# Mutating an antibody Fv against ribosomal protein uL23

The target is large ribosomal subunit protein uL23 from *Rickettsia akari*.

Target sequence: MSSYKYYDLIRKPIITEKTTNISEQNKYAFYVDKFAKKLTVKKAIEEIFKVKVKKVNILNVKGKKKTFKGITGTQINRKKAIVTLEKDHNIDFAGGIK

Starting Fv, numbered sequentially along each chain: VH: QVQLQESGPGLVKPSETLSLTCTVSGFSDDEYIIHWVRQAPGKGLEWLGVIKDPDDSDYNTPFTSRLTISVDTSKNQFSLKLSSVTAADTAVYYCARMDILGNDHWGQGTLVTVSS VL: EIVLTQSPDFQSVTPKEKVTITCRASQSIIVLLHWYQQKPDQSPKLLIKHAKTLESGIPSRFSGSGSGTDFTLTINSLEAEDAATYYCQQVNSDTRTFGQGTKLEIK

Backbone model:
């Protein structure tokens, strides 16, 4: 059996108006590591959120320019994962803000 | 298996630059994300920043003008430089791997004292 | 920027009592919150990951709960070795901000 490495696979959830709309279709977006694979993303999401994942789609996201201390560099391209959950599973991104 | 070790001078004079190195071993060939955290004596944990690759780092807002975090990927060595230090920068400095899945590895920390 | 506010800052507790520590986030972090324990002169130790998953080797008297913005660390039947400072940490982004800490002392 191969050993999977889960370090830094899921970088952060993507919470925007567009990604909030797709959550009605039980789809959730995350930035992921540039070497992330569908199977490892599936396992990571299932472990973190205690849900069952139906499928994962991985998309490339074009890097942005980033200026730091007067030096402009281009951020590397990122990957975005769109995770579709099995029926009756969800992730509640709308947990209240007080 | 995974080991992180901070090293650097224990004493730095005010107005000078604090420089630390974090040496990382026991990782696979994958890209490593390393965080820096400090703790002033008797105070809480303060996240300083993270480096995700040589060109991708984020800093805690108060430190954006003074802090540089870098990496030499050929040596798995991570560096922290904090310029224009004062006594308020006296702290134990940690490097750590803190991924979202909870696979945590912390160095033992190194005390840096800023004093004349 | 996500700010975490813990309550209380300090608590003097009696062994065998139930202790509750809270952490409030300035915006939703879903379940992406960790709890750390730190004893004097030691590196922080992970107790709870993802709000409620107990880290391997941590006694079952520790538990976590919550989602969104309000989170709780509970110690059932406090033991003397639980005297320490406890921190919540958000892992909702690549930044890893901490709460200000809650110090527990034994009466």
């Amino acid at each position: 059996m191969s050993s999977y490495k889960y370090y830094d696979l899921i970088r952060k959830p993507i919470i925007t108006e567009k990604t909030t709309n797709i959550s009605e279709q039980n789809k959730y977006a995350f930035y992921v590591d540039k070497f992330a694979k569908k199977l490892t993303v599936k396992k990571a999401i299932e472990e973190i959120f205690k849900v069952k994942v139906k499928k994962v789609n991985i998309l490339n996201v074009k890097g942005k320019k980033k200026t730091f201390k007067g030096i402009t560099g281009t951020q590397i391209n990122r990957k975005k994962a769109i995770v579709t959950l099995e029926k009756d599973h969800n992730i509640d991104f709308a947990g209240g803000i007080k | 298996q995974v080991q992180l070790q901070e090293s650097g001078p224990g004493l730095v004079k005010p107005s000078e630059t604090l420089s630390l190195t974090c040496t990382v071993s026991g990782f696979s060939d994958d890209e490593y994300i390393i965080h820096w955290v400090r703790q002033a004596p008797g105070k809480g944990l303060e996240w300083l920043g993270v480096i995700k690759d040589p060109d991708d780092s984020d800093y805690n807002t108060p430190f954006t003008s003074r802090l540089t975090i870098s990496v030499d990927t050929s040596k798995n060595q991570f560096s922290l430089k904090l310029s224009s230090v004062t006594a308020a920068d006296t702290a134990v400095y940690y490097c750590a791997r803190m991924d979202i899945l909870g696979n945590d590895h912390w160095g033992q920390g190194t005390l840096v004292t800023v004093s004349s | 920027e996500i700010v975490l506010t813990q309550s209380p800052d300090f608590q003097s507790v009696t062994p065998k009592e139930k202790v509750t520590i809270t952490c409030r986030a300035s915006q939703s972090i879903i379940v992406l919150l960790h709890w750390y324990q730190q004893k004097p002169d030691q590196s922080p130790k992970l107790l709870i990951k993802h709000a409620k998953t107990l880290e391997s080797g941590i006694p079952s008297r520790f538990s976590g709960s919550g989602s969104g913005t309000d989170f709780t660390l509970t110690i059932n039947s406090l033991e003397a070795e639980d005297a320490a400072t406890y921190y919540c940490q958000q892992v909702n982004s690549d930044t890893r901000t901490f709460g200000q800490g809650t110090k527990l002392e034994i009466k």

All structures and outcomes here come from computational prediction, with nothing measured in an assay.

## Heavy-chain D29S+R97L+D99T, light-chain S93K

This variant ranks worse than the starting design, which remains the reference. Originally, heavy-chain R97 and D99 lie against target Y7, with D99 also near the like-charged target D8; the other two positions only graze the target. The variant cannot be placed reliably, so its contacts offer no explanation.

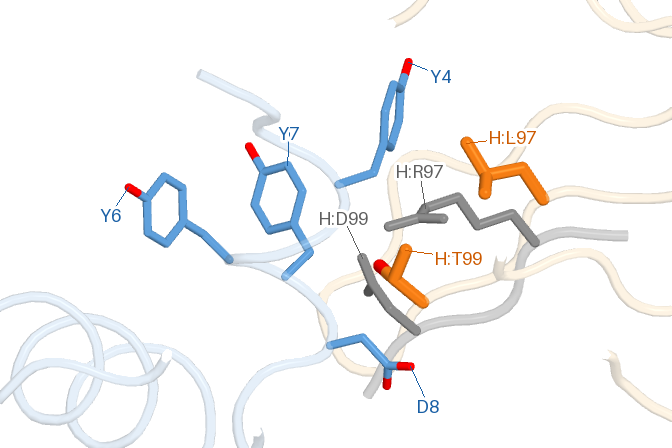
Heavy-chain D99T and R97L near target Y6, Y7 and D8, with old side chains gray, new ones orange and target residues blue. The close-ups each come from a single predicted structure, whose polar contacts are dashed; the description keeps to bonds found in a majority of the models.

## Heavy-chain D56N+D99F, light-chain V31Y+S93Y

Predicted affinity decreases, and the reference stands. Aromatic rings replace three smaller side chains, including heavy-chain D99 beside target Y7 and D8, and light-chain V31 against target F49. Crowding is possible, but the model finds no dependable binding arrangement to confirm it.

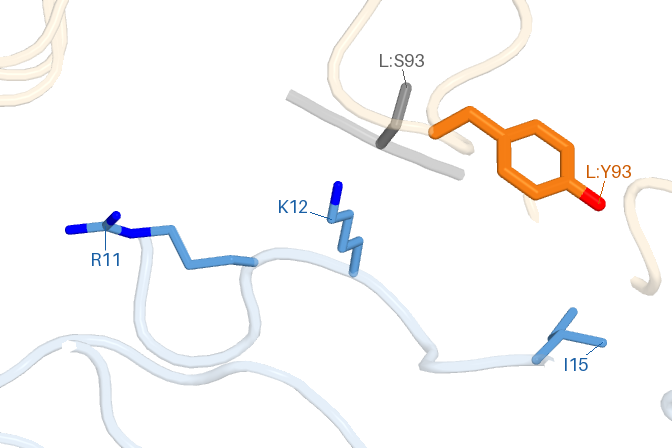
Light-chain S93Y, overlaid on the reference pose, near target R11, K12 and I15.

## Heavy-chain E31Y+Y32Q+D99T

A large predicted gain makes this variant the reference. Heavy-chain E31 has no stable contact, whereas its tyrosine replacement hydrogen-bonds to target R11 and D33 and rests against D33 and F35. Tyrosine suits such a mixed patch, offering both a ring and a hydroxyl.

Heavy-chain T99 still touches target Y7 and D8, now without a negative charge, while position 32 stays disengaged. Elsewhere, light-chain D94 gains a salt bridge to target R11. The tyrosine is a plausible contributor, although no mutation is tested alone.

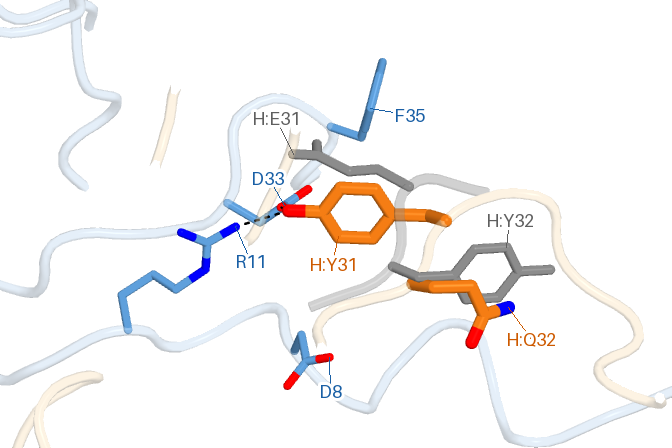
Heavy-chain E31Y+Y32Q near target R11, D33 and F35, with the old binder overlaid on the new pose.

## Heavy-chain K52R+G102E, light-chain N92F+D94E

The combination ranks better and is carried forward. Light-chain F92 keeps the asparagine's contact with target P13 and adds I15, covering more nonpolar surface. Light-chain E94, one methylene longer than aspartate, forms salt bridges with both target R11 and R78.

Heavy-chain E102 reaches target Y7, and heavy-chain R52 lies against target R11 despite their like charges. New salt bridges join heavy-chain D56 to target R11 and light-chain R96 to target D8, while heavy-chain Y31 loses its hydrogen bond to R11. The credit cannot be divided among these changes.

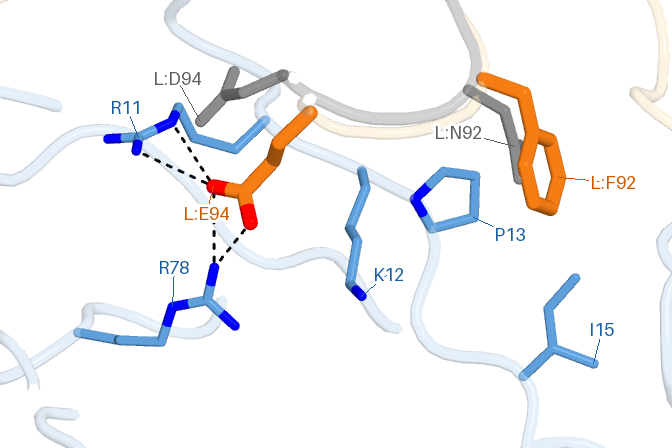
Light-chain N92F+D94E beside target R11, P13, I15 and R78.

## Heavy-chain Q32Y+D55I+T99S

The ranking is essentially unchanged, so the reference is kept. Heavy-chain I55 settles against target Q75 and I76, where aspartate only brushes I76. However, S99 lacks the threonine's contact with target Y7, heavy-chain I33 leaves target D8, and position 32 remains idle. Added and lost packing may cancel.

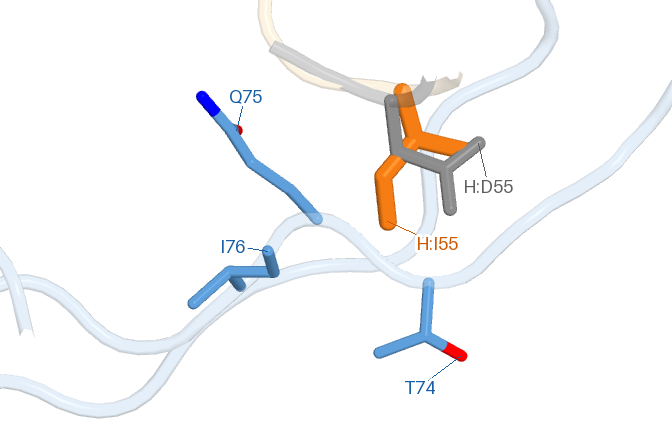
Heavy-chain D55I near target T74, Q75 and I76, with the old binder overlaid on the new pose.

## Heavy-chain Y31D+R52G+D53N

These mutations bring a large predicted loss and are discarded. In the reference, heavy-chain Y31 touches target Y4 and F35, R52 lies along target R11, and D53 pairs with target K34. The variant removes a ring, a long side chain and a salt-bridging acid together. Any could matter, and no reliable pose emerges to distinguish them.

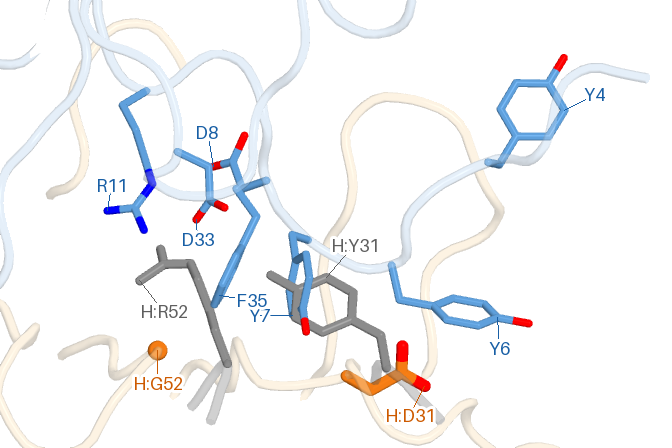
Heavy-chain Y31D+R52G with target Y4, R11, D33 and F35.

## Light-chain H50L+E94Y

Predicted affinity holds about level, leaving the reference in place. Leucine at light-chain 50 meets target I48, as histidine does. Light-chain Y94 trades two salt bridges for a hydrogen bond to target R78 and broader packing across target R11, K12, Y31 and R78. The ring may compensate for the lost charge, though a shifted pose complicates the comparison.

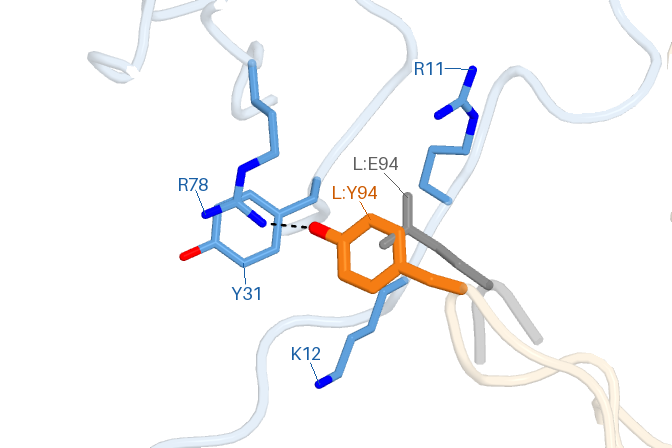
Light-chain E94Y among target R11, K12, Y31 and R78.

## Light-chain I30W+L32I

This pair ranks far worse and is dropped. Light-chain W30 retains target P13, F49 and F93 and adds I15 and F30, while light-chain I32 keeps target F49 but loses P13. Isoleucine branches closer to the backbone than leucine and may fit poorly here, or tryptophan may be too bulky. Its extra contacts evidently do not guarantee a better ranking.

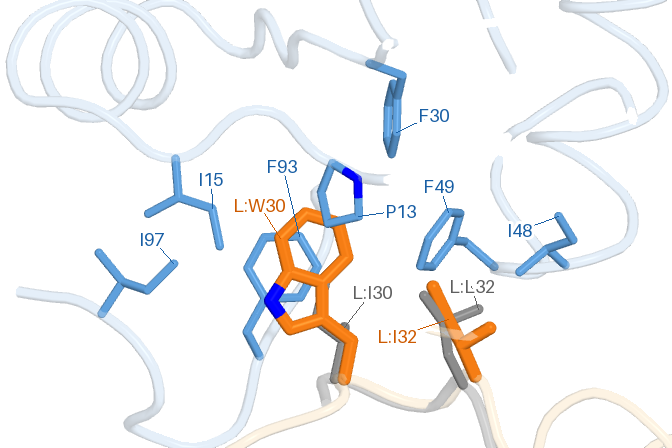
Light-chain I30W+L32I against target P13, I15, F30, F49 and F93.

## Heavy-chain R97E+I100V, light-chain I30N

Predicted affinity decreases sharply, and the reference stays. Light-chain N30 hydrogen-bonds to the backbone of target D92, but loses P13 and puts a polar amide against F49 and F93. The shorter heavy-chain V100 exchanges target I10 for D8, while heavy-chain E97 still touches target Y7 with its charge reversed. Poorer hydrophobic packing is a reasonable inference, although the whole pose also moves.

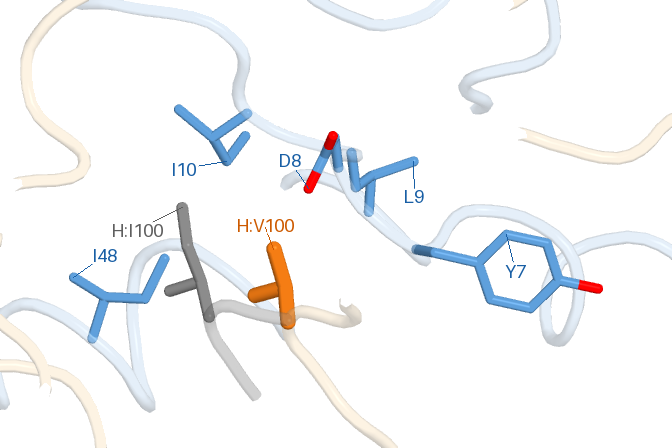
Heavy-chain I100V near target D8, I10 and I48.

## Heavy-chain D53N+R97L+L101R

With no clear predicted gain or loss, none of these is retained. Heavy-chain L101 rests on target A44, E47 and I48; arginine instead forms a salt bridge with E47. That may offset heavy-chain N53 losing the bridge to target K34 and L97 losing contact with target Y7. Tolerance of D53N here suggests that Y31D or R52G matters more in the earlier loss.

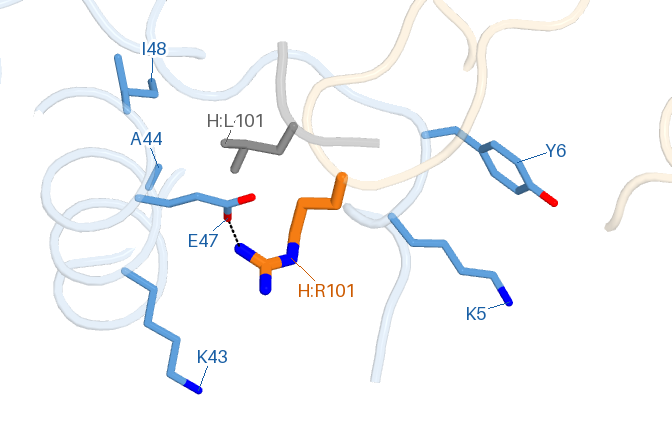
Heavy-chain L101R beside target A44, E47 and I48.

## Heavy-chain D29N, light-chain I30L+V31W

The variant ranks far worse and is set aside. In the reference, heavy-chain D29 only skims target S3, whereas light-chain I30 and V31 both meet target F49. Tryptophan may overfill the valine's space, but without a trustworthy pose this remains conjecture.

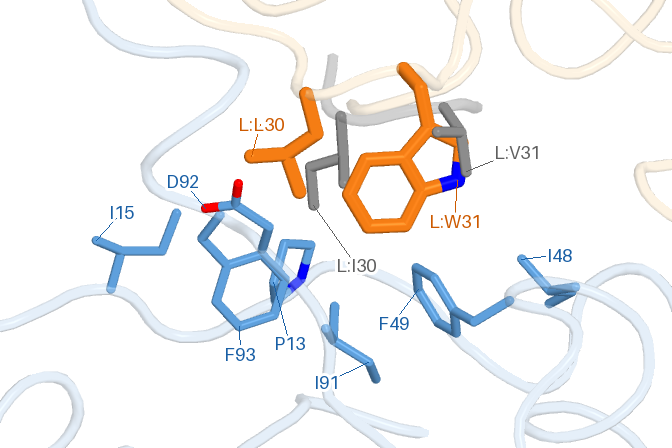
Light-chain I30L+V31W with target P13, F49 and F93.

## Heavy-chain D53T+T99M, light-chain L32I

A large predicted loss leaves the reference unchanged. Heavy-chain T53 gives up the salt bridge to target K34, and M99 touches target D8 instead of Y7, while light-chain R96 loses its bridge to D8. Light-chain I32 now keeps target P13 but loses F49. Both variants containing L32I thus lose one of leucine's partners, suggesting that shape matters at this position.

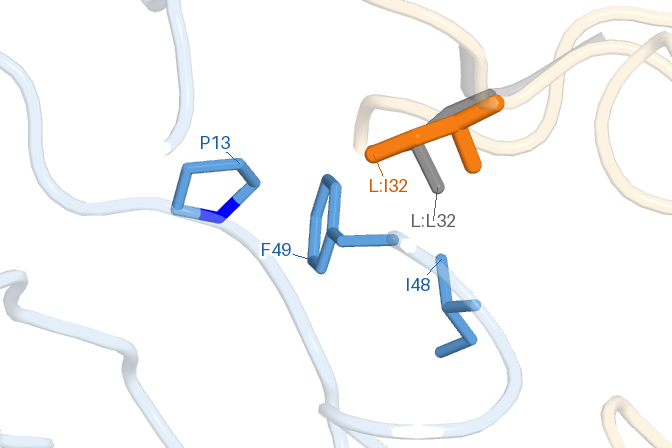
Light-chain L32I beside target P13, I48 and F49.

## Heavy-chain T99D, light-chain I30L

This pair ranks about the same and is not adopted. Light-chain L30 covers target P13, F49 and F93 just as isoleucine does. Heavy-chain D99 keeps target Y7 and adds Y6. Restoring this aspartate has no evident cost here, which cautions against crediting the earlier large gain to removal of its charge.

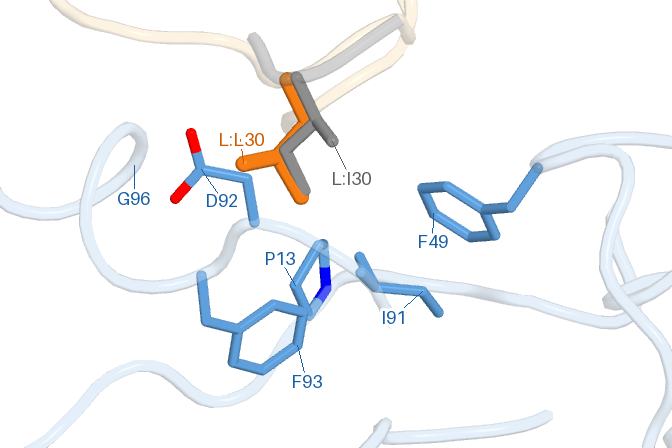
Light-chain I30L near target P13, F49, F93 and G96.

## Heavy-chain I100L, light-chain I30L

Predicted affinity increases, and this variant becomes the reference. Heavy-chain L100 keeps target I10, gives up I48 and gains a backbone hydrogen bond to target D8. Light-chain L30 again preserves its partners, and heavy-chain framework residue T68 gains a hydrogen bond to target K69.

Since the previous pair containing I30L is neutral, I100L is the likelier contributor, though it is not isolated. Moving the side-chain branch outward may let the backbone approach the target more favorably.

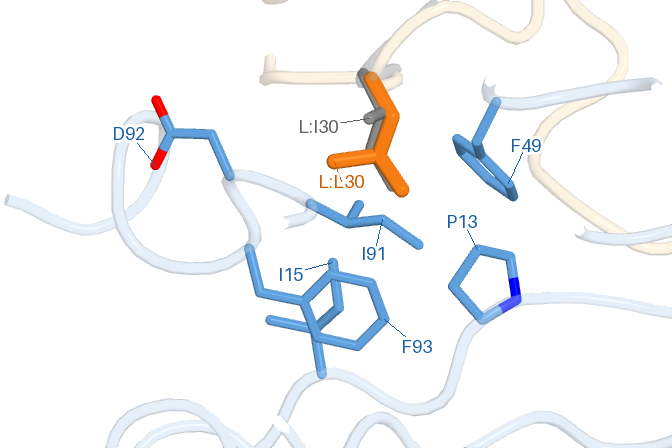
Light-chain I30L against target P13, I15, F49 and F93.

## Heavy-chain E102W, light-chain F92V

The result is a predicted loss, so neither mutation is kept. Heavy-chain W102 lies against target Y6 and Y7 but lacks the glutamate's hydrogen bond to the Y6 backbone. Light-chain V92 touches target P13 without reaching I15. Packing also disappears between light-chain L32 and target F49, and between light-chain E94 and target R11. Either mutation could be responsible.

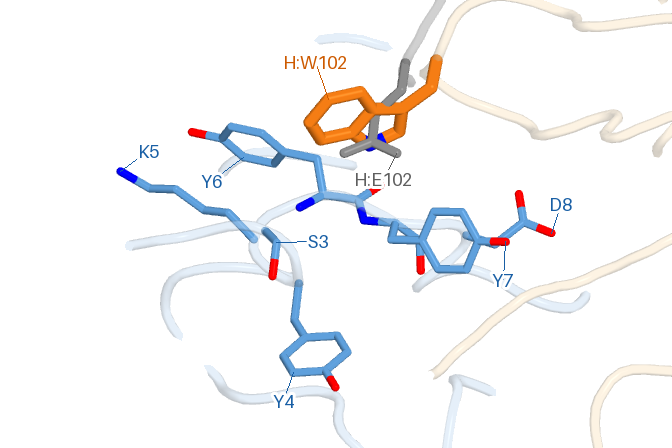
Heavy-chain E102W near target K5, Y6 and Y7.

## The resulting design

The best design carries heavy-chain E31Y+Y32Q+K52R+D99T+I100L+G102E and light-chain I30L+N92F+D94E. It ranks far better than the start, with moderate confidence in its predicted interface.

Final Fv: VH: QVQLQESGPGLVKPSETLSLTCTVSGFSDDYQIIHWVRQAPGKGLEWLGVIRDPDDSDYNTPFTSRLTISVDTSKNQFSLKLSSVTAADTAVYYCARMTLLENDHWGQGTLVTVSS VL: EIVLTQSPDFQSVTPKEKVTITCRASQSILVLLHWYQQKPDQSPKLLIKHAKTLESGIPSRFSGSGSGTDFTLTINSLEAEDAATYYCQQVFSETRTFGQGTKLEIK

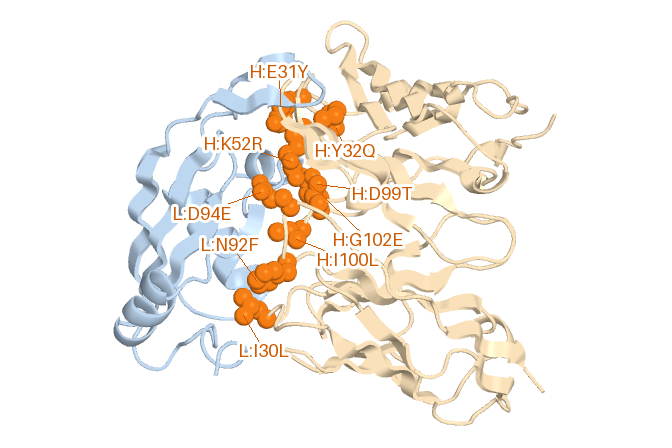
The whole complex, with the target pale blue, the binder pale orange and side chains that differ from the start as orange spheres.

## What this target wants from a binder

The predictions favor well-fitted hydrophobic side chains over target P13, I15, F49 and F93: on the light chain, leucine or isoleucine at 30, valine at 31, leucine at 32 and phenylalanine at 92. On the heavy chain, they favor tyrosine at 31 against target F35 and leucine at 100 against target I10.

Around this packing, the favored design pairs heavy-chain D53 and D56 with target K34 and R11, light-chain E94 with target R11 and R78, and light-chain R96 with target D8. Heavy-chain R97 and E102 hydrogen-bond to the target backbone. Some exchanges appear tolerated, including tyrosine at light-chain 94 and arginine at heavy-chain 101.

The predictions disfavor variants with large aromatics at light-chain 30 or 31, asparagine at 30, isoleucine at 32 or valine at 92, as well as the one stripping heavy-chain Y31 and R52. Because every variant combines mutations, these preferences are inferences, but together they favor matching the shape of the nonpolar patch over simply adding bulk.